The binder covers a stretch of beta strand and nearby loops on its target, a DUF5625 domain-containing protein from Gammaproteobacteria. Every structure and binding outcome here is computed, not measured.

Target sequence: MMFKQKLVLSLAFLFLSACASSTKNIKVGQGLETNQGIVVTKIHSNWDGYNNPLLADLEFIFSQKEGKKKGYKFVLTKADDLKVVALPAGDYQWFRILFGNYYMELEGGFTIKSNEITYIGDIYSQLNLGMFSMSGETRVTDESAQIKNDLQAHFPKLLEIHKITTDLTLLKQM

Starting minibinder, 65 residues: MSYRAIKRFGKLSKSGSILFRVTIYEDDDGNRIARIEARSDIMEEIGRLFRENYPDIPYEVVRID

The binder's first strand pairs with the target through backbone hydrogen bonds, which join binder R8, G10 and L12 to target E105, Y103 and N101. Nearby, the target's loop residue F132 sits among side chains from the binder's first two strands and its helix.

## Round 1

Q: Are A to F at position 5 and S to I at position 17, together, neutral for binding?

A: No, they are predicted to be detrimental. Binder A5, on the first strand, only grazes target M174, as loop residue S17 does target L14. The variant cannot be placed reliably, and those faint contacts do not explain why.

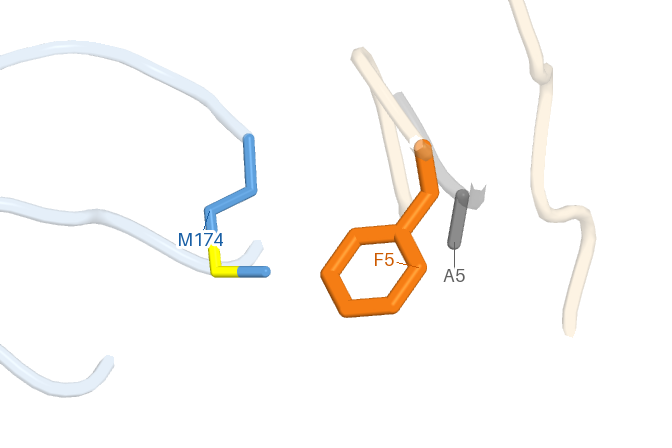
A to F at position 5, with the old side chain gray, the new one orange and target M174 blue. Each close-up shows one of several predicted models, with close polar atoms joined by dashes; the text counts only contacts that most of the models share.

## Round 2

Q: Would dropping G to M at position 10 mean missing a better binder?

A: No, predicted binding declines. Binder G10 pairs its backbone with target Y103, and with methionine no dependable arrangement emerges. There may be little room for a side chain here.

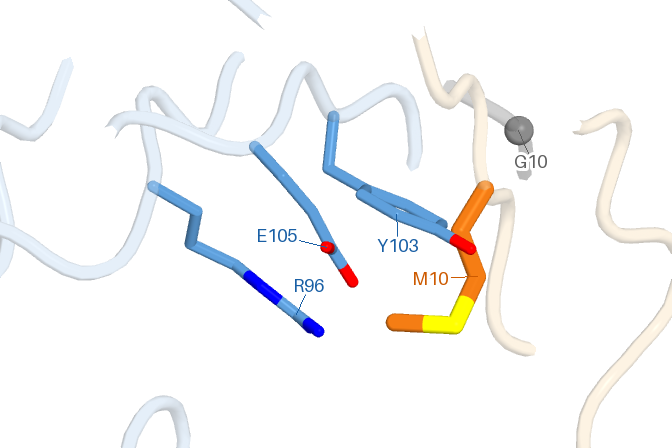
G to M at position 10, overlaid on the earlier pose, with target R96, Y103 and E105.

## Round 3

Q: Good or bad for binding: K to P at position 11?

A: Bad, by prediction. Binder K11 rests against target N101 and Y102, and proline leaves the docking uncertain. Lacking an amide hydrogen and restricting the backbone, proline probably distorts the pairing strand.

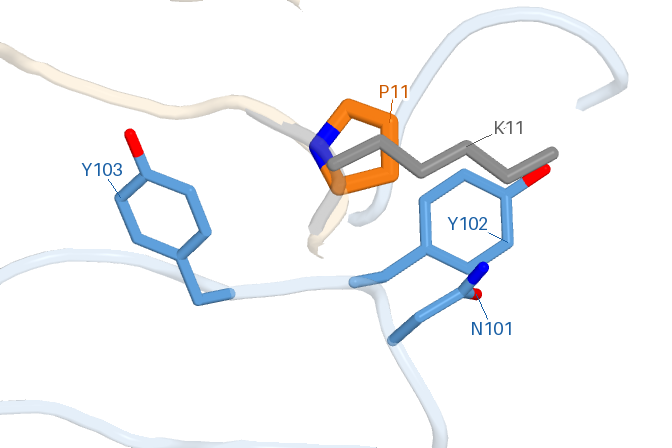
K to P at position 11, overlaid on the earlier pose, with target N101, Y102 and Y103.

## Round 4

Q: Suppose we introduce G to V at position 10 and L to V at position 12. What happens to binding?

A: Modelled binding decreases. Both binder residues belong to the strand pairing, and L12 also leans on target Y103. The variant has no clear placement. Crowding at 10 or shorter reach at 12 could be responsible.

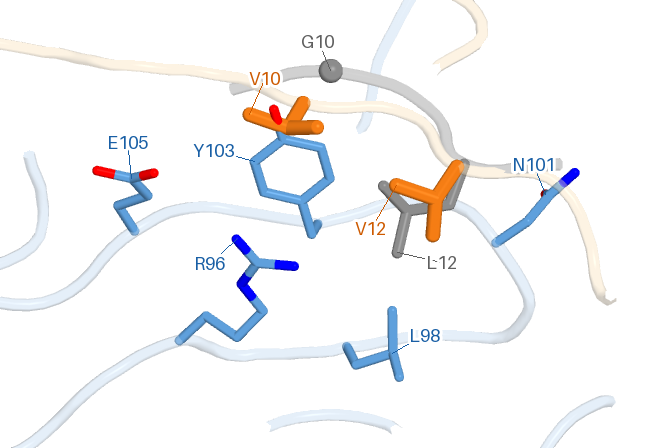
G to V at position 10 and L to V at position 12, overlaid on the earlier pose, with target N101, Y103 and E105.

## Round 5

Q: Is F to S at position 9 a neutral mutation?

A: No, it is computed to harm binding. Binder F9 nestles against target M104, F132 and S133, whereas serine yields no trustworthy complex. A small polar side chain presumably cannot fill this largely hydrophobic patch.

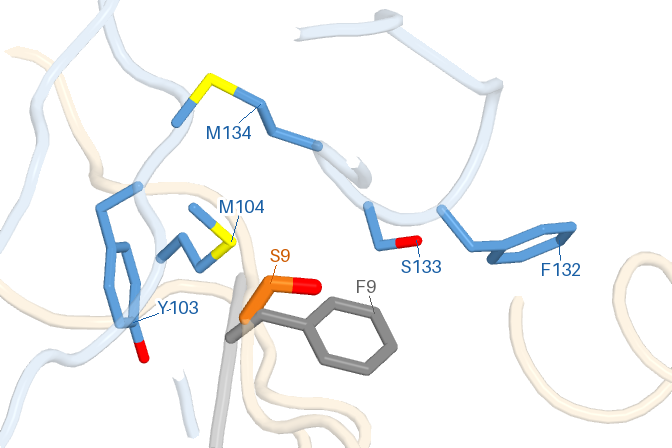
F to S at position 9, with target M104, F132 and S133.

## Round 6

Q: If we skip G to F at position 10 with V to E at position 22, do we miss a better binder?

A: No, expected binding falls. Binder G10 bonds to target Y103, and V22, on the second strand, touches target F132. The new docking is unresolved. Either a ring in the strand pairing or a charge beside an aromatic group could hurt.

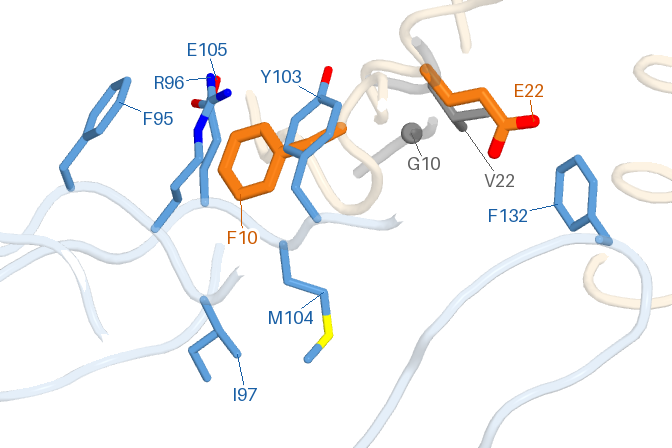
G to F at position 10 and V to E at position 22, overlaid on the earlier pose, with target Y103 and F132.

## Round 7

Q: Is F to Y at position 20 good or bad for binding?

A: Good, according to the prediction. Binder F20, on the second strand, lies against target F132. Tyrosine keeps that packing and adds a hydrogen bond to the same residue's backbone, so its hydroxyl likely accounts for the gain. This variant becomes the running best.

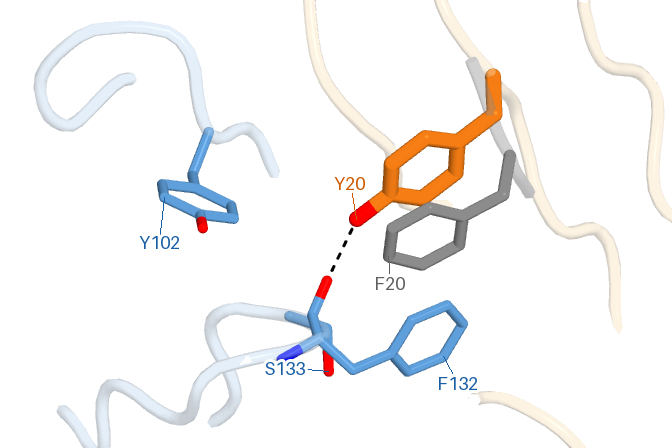
F to Y at position 20, with target Y102, F132 and S133.

## Round 8

Q: What happens to binding with K to L at position 11 and R to Y at position 21?

A: Predicted binding drops far below the running best. Binder K11 contacts target N101 and Y102, while R21, on the second strand, brushes target Y103. The variant finds no convincing position, and neither mutation can be blamed alone.

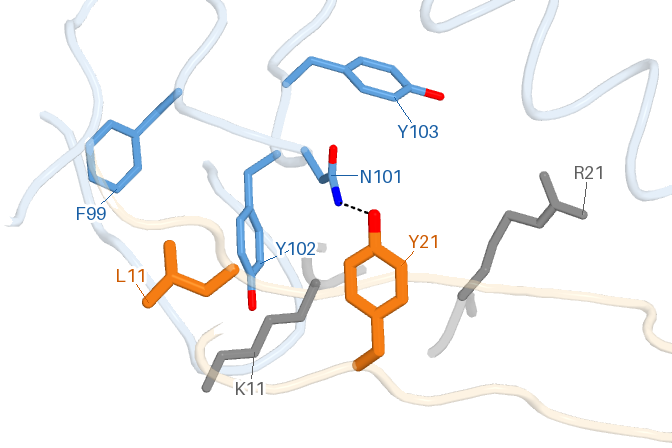
K to L at position 11 and R to Y at position 21, with target N101, Y102 and Y103.

## Round 9

Q: Is G to V at position 10 plus K to I at position 11 neutral?

A: No, it is strongly detrimental to modelled binding. These binder positions lie along target N101 to Y103, but the new contacts cannot be read reliably. Branched side chains usually suit strands, so crowding at 10 seems likelier than a poor strand preference.

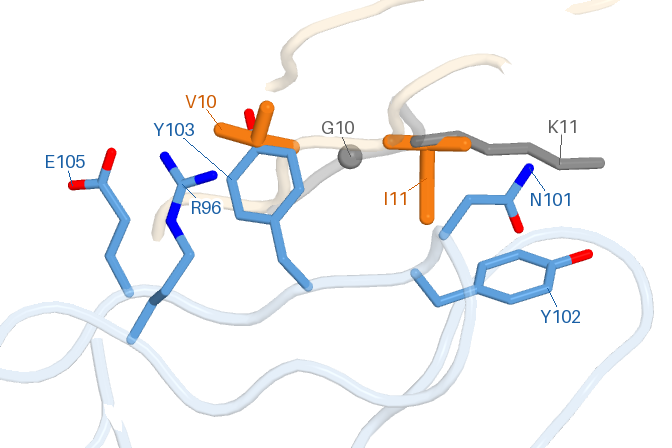
G to V at position 10 and K to I at position 11, overlaid on the earlier pose, with target N101, Y102 and Y103.

## Round 10

Q: Would leaving out N to I at position 53 cost us a better binder?

A: No, computed binding weakens. In the running best, the binder's helix residue N53 only skims target F132. Isoleucine might seem a natural partner for that ring, yet the complex becomes uncertain. The contacts offer no explanation.

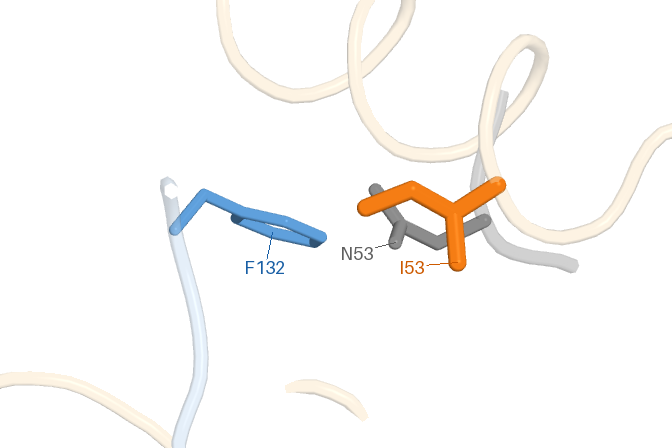
N to I at position 53, with target F132.

## Round 11

Q: Good or bad: I to T at position 6 with I to W at position 18?

A: Very bad for predicted binding. Binder I6, on the first strand, lightly touches target Q173 and M174, as loop residue I18 does target Y103. No reliable docking remains. Tryptophan's bulk or a disturbed binder fold might contribute.

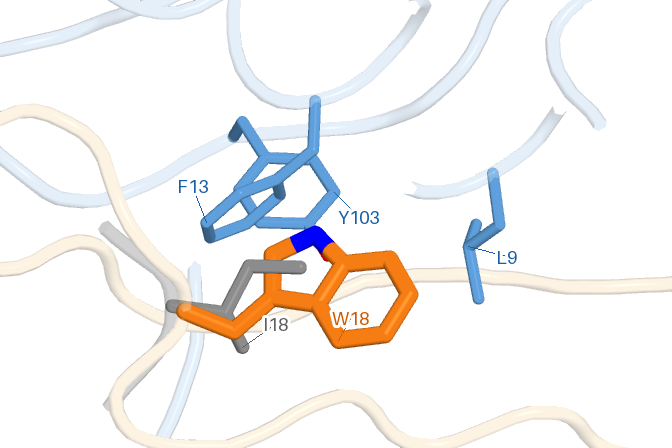
I to W at position 18, with target L9, F13 and Y103.

## Round 12

Q: Say we introduce R to H at position 21 and I to V at position 42. How does binding respond?

A: Predicted binding increases greatly. Where binder R21 hardly meets target Y103, histidine packs against it and hydrogen-bonds to it. Binder loop position 42 has no steady target contact before or after.

Elsewhere, binder R8 gains a salt bridge with target E107 and packing against target M174, and binder K11 gains a hydrogen bond to target Y102. The compact polar ring plausibly seats the interface better, though neither mutation is tested alone. Both join Y20 in the running best.

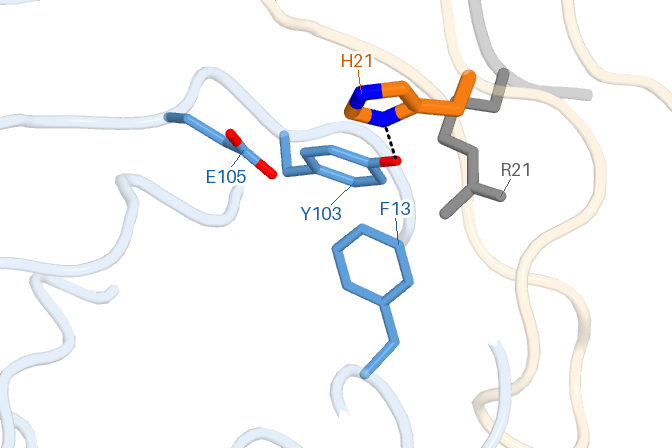
R to H at position 21, with target F13, Y103 and E105.

## Round 13

Q: Is L to R at position 12 neutral as far as binding goes?

A: No, it is predicted to be highly detrimental. Arginine keeps leucine's backbone pairing with target N101 and packing on target Y103, and also reaches target L98. However, a further hydrogen bond to N101 disappears and the binder shifts. A long, charged side chain seems to fit poorly here.

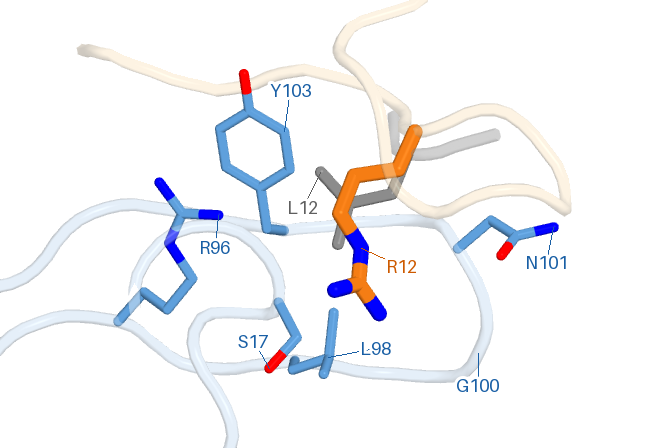
L to R at position 12, with target L98, N101 and Y103.

## Round 14

Q: Would discarding K to L at position 7 with K to P at position 11 mean missing an improvement?

A: No, modelled binding declines sharply. Binder K7 rests on target M174, and K11 now both packs against and hydrogen-bonds to target Y102. The variant's placement is doubtful. Proline, harmful alone in round 3, is the likelier cause.

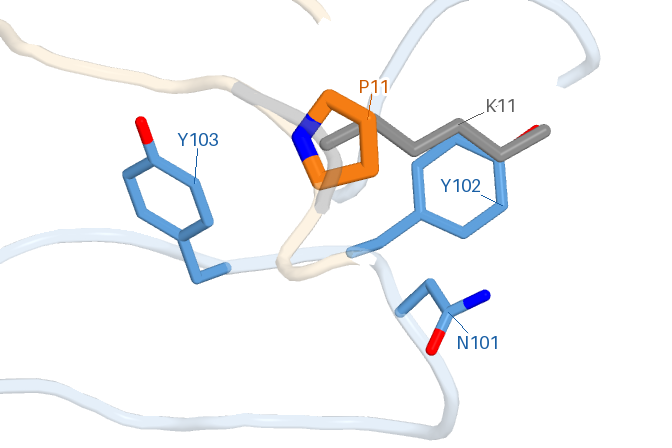
K to P at position 11, overlaid on the earlier pose, with target N101, Y102 and Y103.

## Round 15

Q: Good or bad for binding: G to I at position 10?

A: Very bad, as computed. Glycine's backbone pairing with target Y103 gives way to an unresolved complex. Every replacement tried here, alone or combined, fares worse, suggesting that the strands approach too closely for these side chains.

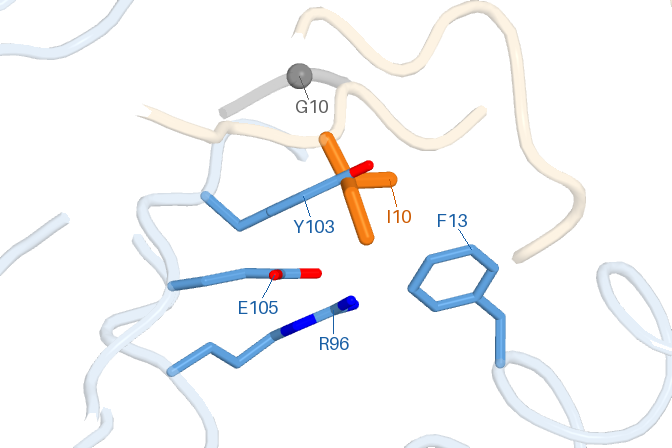
G to I at position 10, overlaid on the earlier pose, with target R96, Y103 and E105.

## Round 16

Q: What becomes of binding after L to Y at position 12 and I to W at position 18?

A: It is expected to decrease steeply. Binder L12 engages target N101 and Y103, and I18 now lies against the target's helix residues L9 and F13. The variant has no credible docking, perhaps because one or both rings overfill their sites.

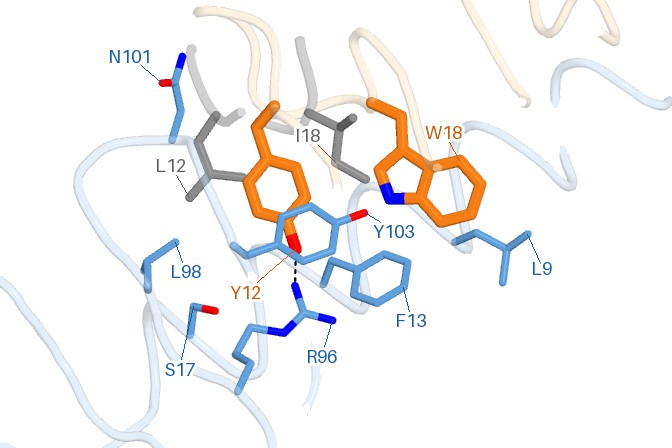
L to Y at position 12 and I to W at position 18, with target L9, F13, N101 and Y103.

## Round 17

Q: Is D to S at position 65 a neutral mutation?

A: Yes, predicted binding is about the same. The binder's last residue makes no lasting target contact in either form, so its charge probably matters little. The running best keeps D65.

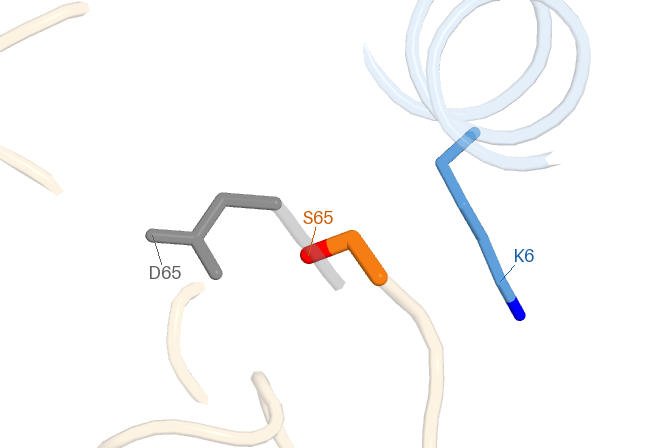
D to S at position 65, with target K6.

## What the target wants

The overall best design comes from round 12. It carries F to Y at position 20, R to H at position 21 and I to V at position 42. Its interface is confidently modelled, and its predicted binding is far better than the starting design's.

Final sequence: MSYRAIKRFGKLSKSGSILYHVTIYEDDDGNRIARIEARSDVMEEIGRLFRENYPDIPYEVVRID

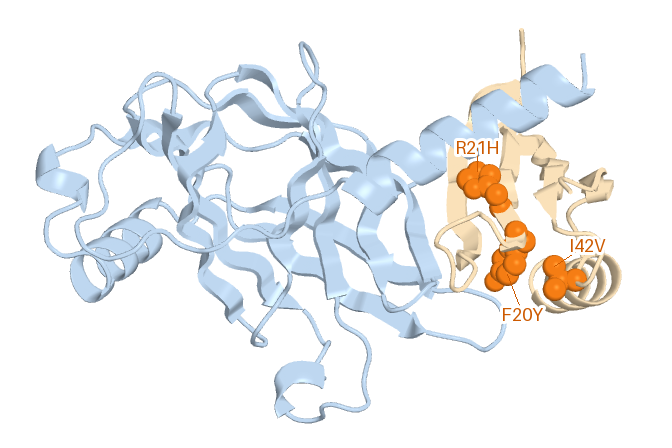
The whole final complex, with the target pale blue, the binder pale orange and the mutated side chains as orange spheres.

The predictions favor a binder strand that pairs with target N101, Y103 and E105, with glycine at position 10. Along it, binder R8 offers positive charge to target E105 and E107, F9 fills a hydrophobic patch, K11 packs and hydrogen-bonds with target Y102, and L12 lays a medium aliphatic side chain on target Y103.

They also favor a mostly hydrophobic enclosure for target F132, built from binder F9, Y20, L49, F50, N53 and Y54. Rings that both pack and hydrogen-bond suit binder position 20 and probably 21, while binder I18 covers target L9 and F13.

The predictions disfavor bulk at binder position 10, proline at 11, serine at 9, arginine at 12 and isoleucine at 53. Tryptophan at 18 also looks best avoided, though it appears only alongside other mutations.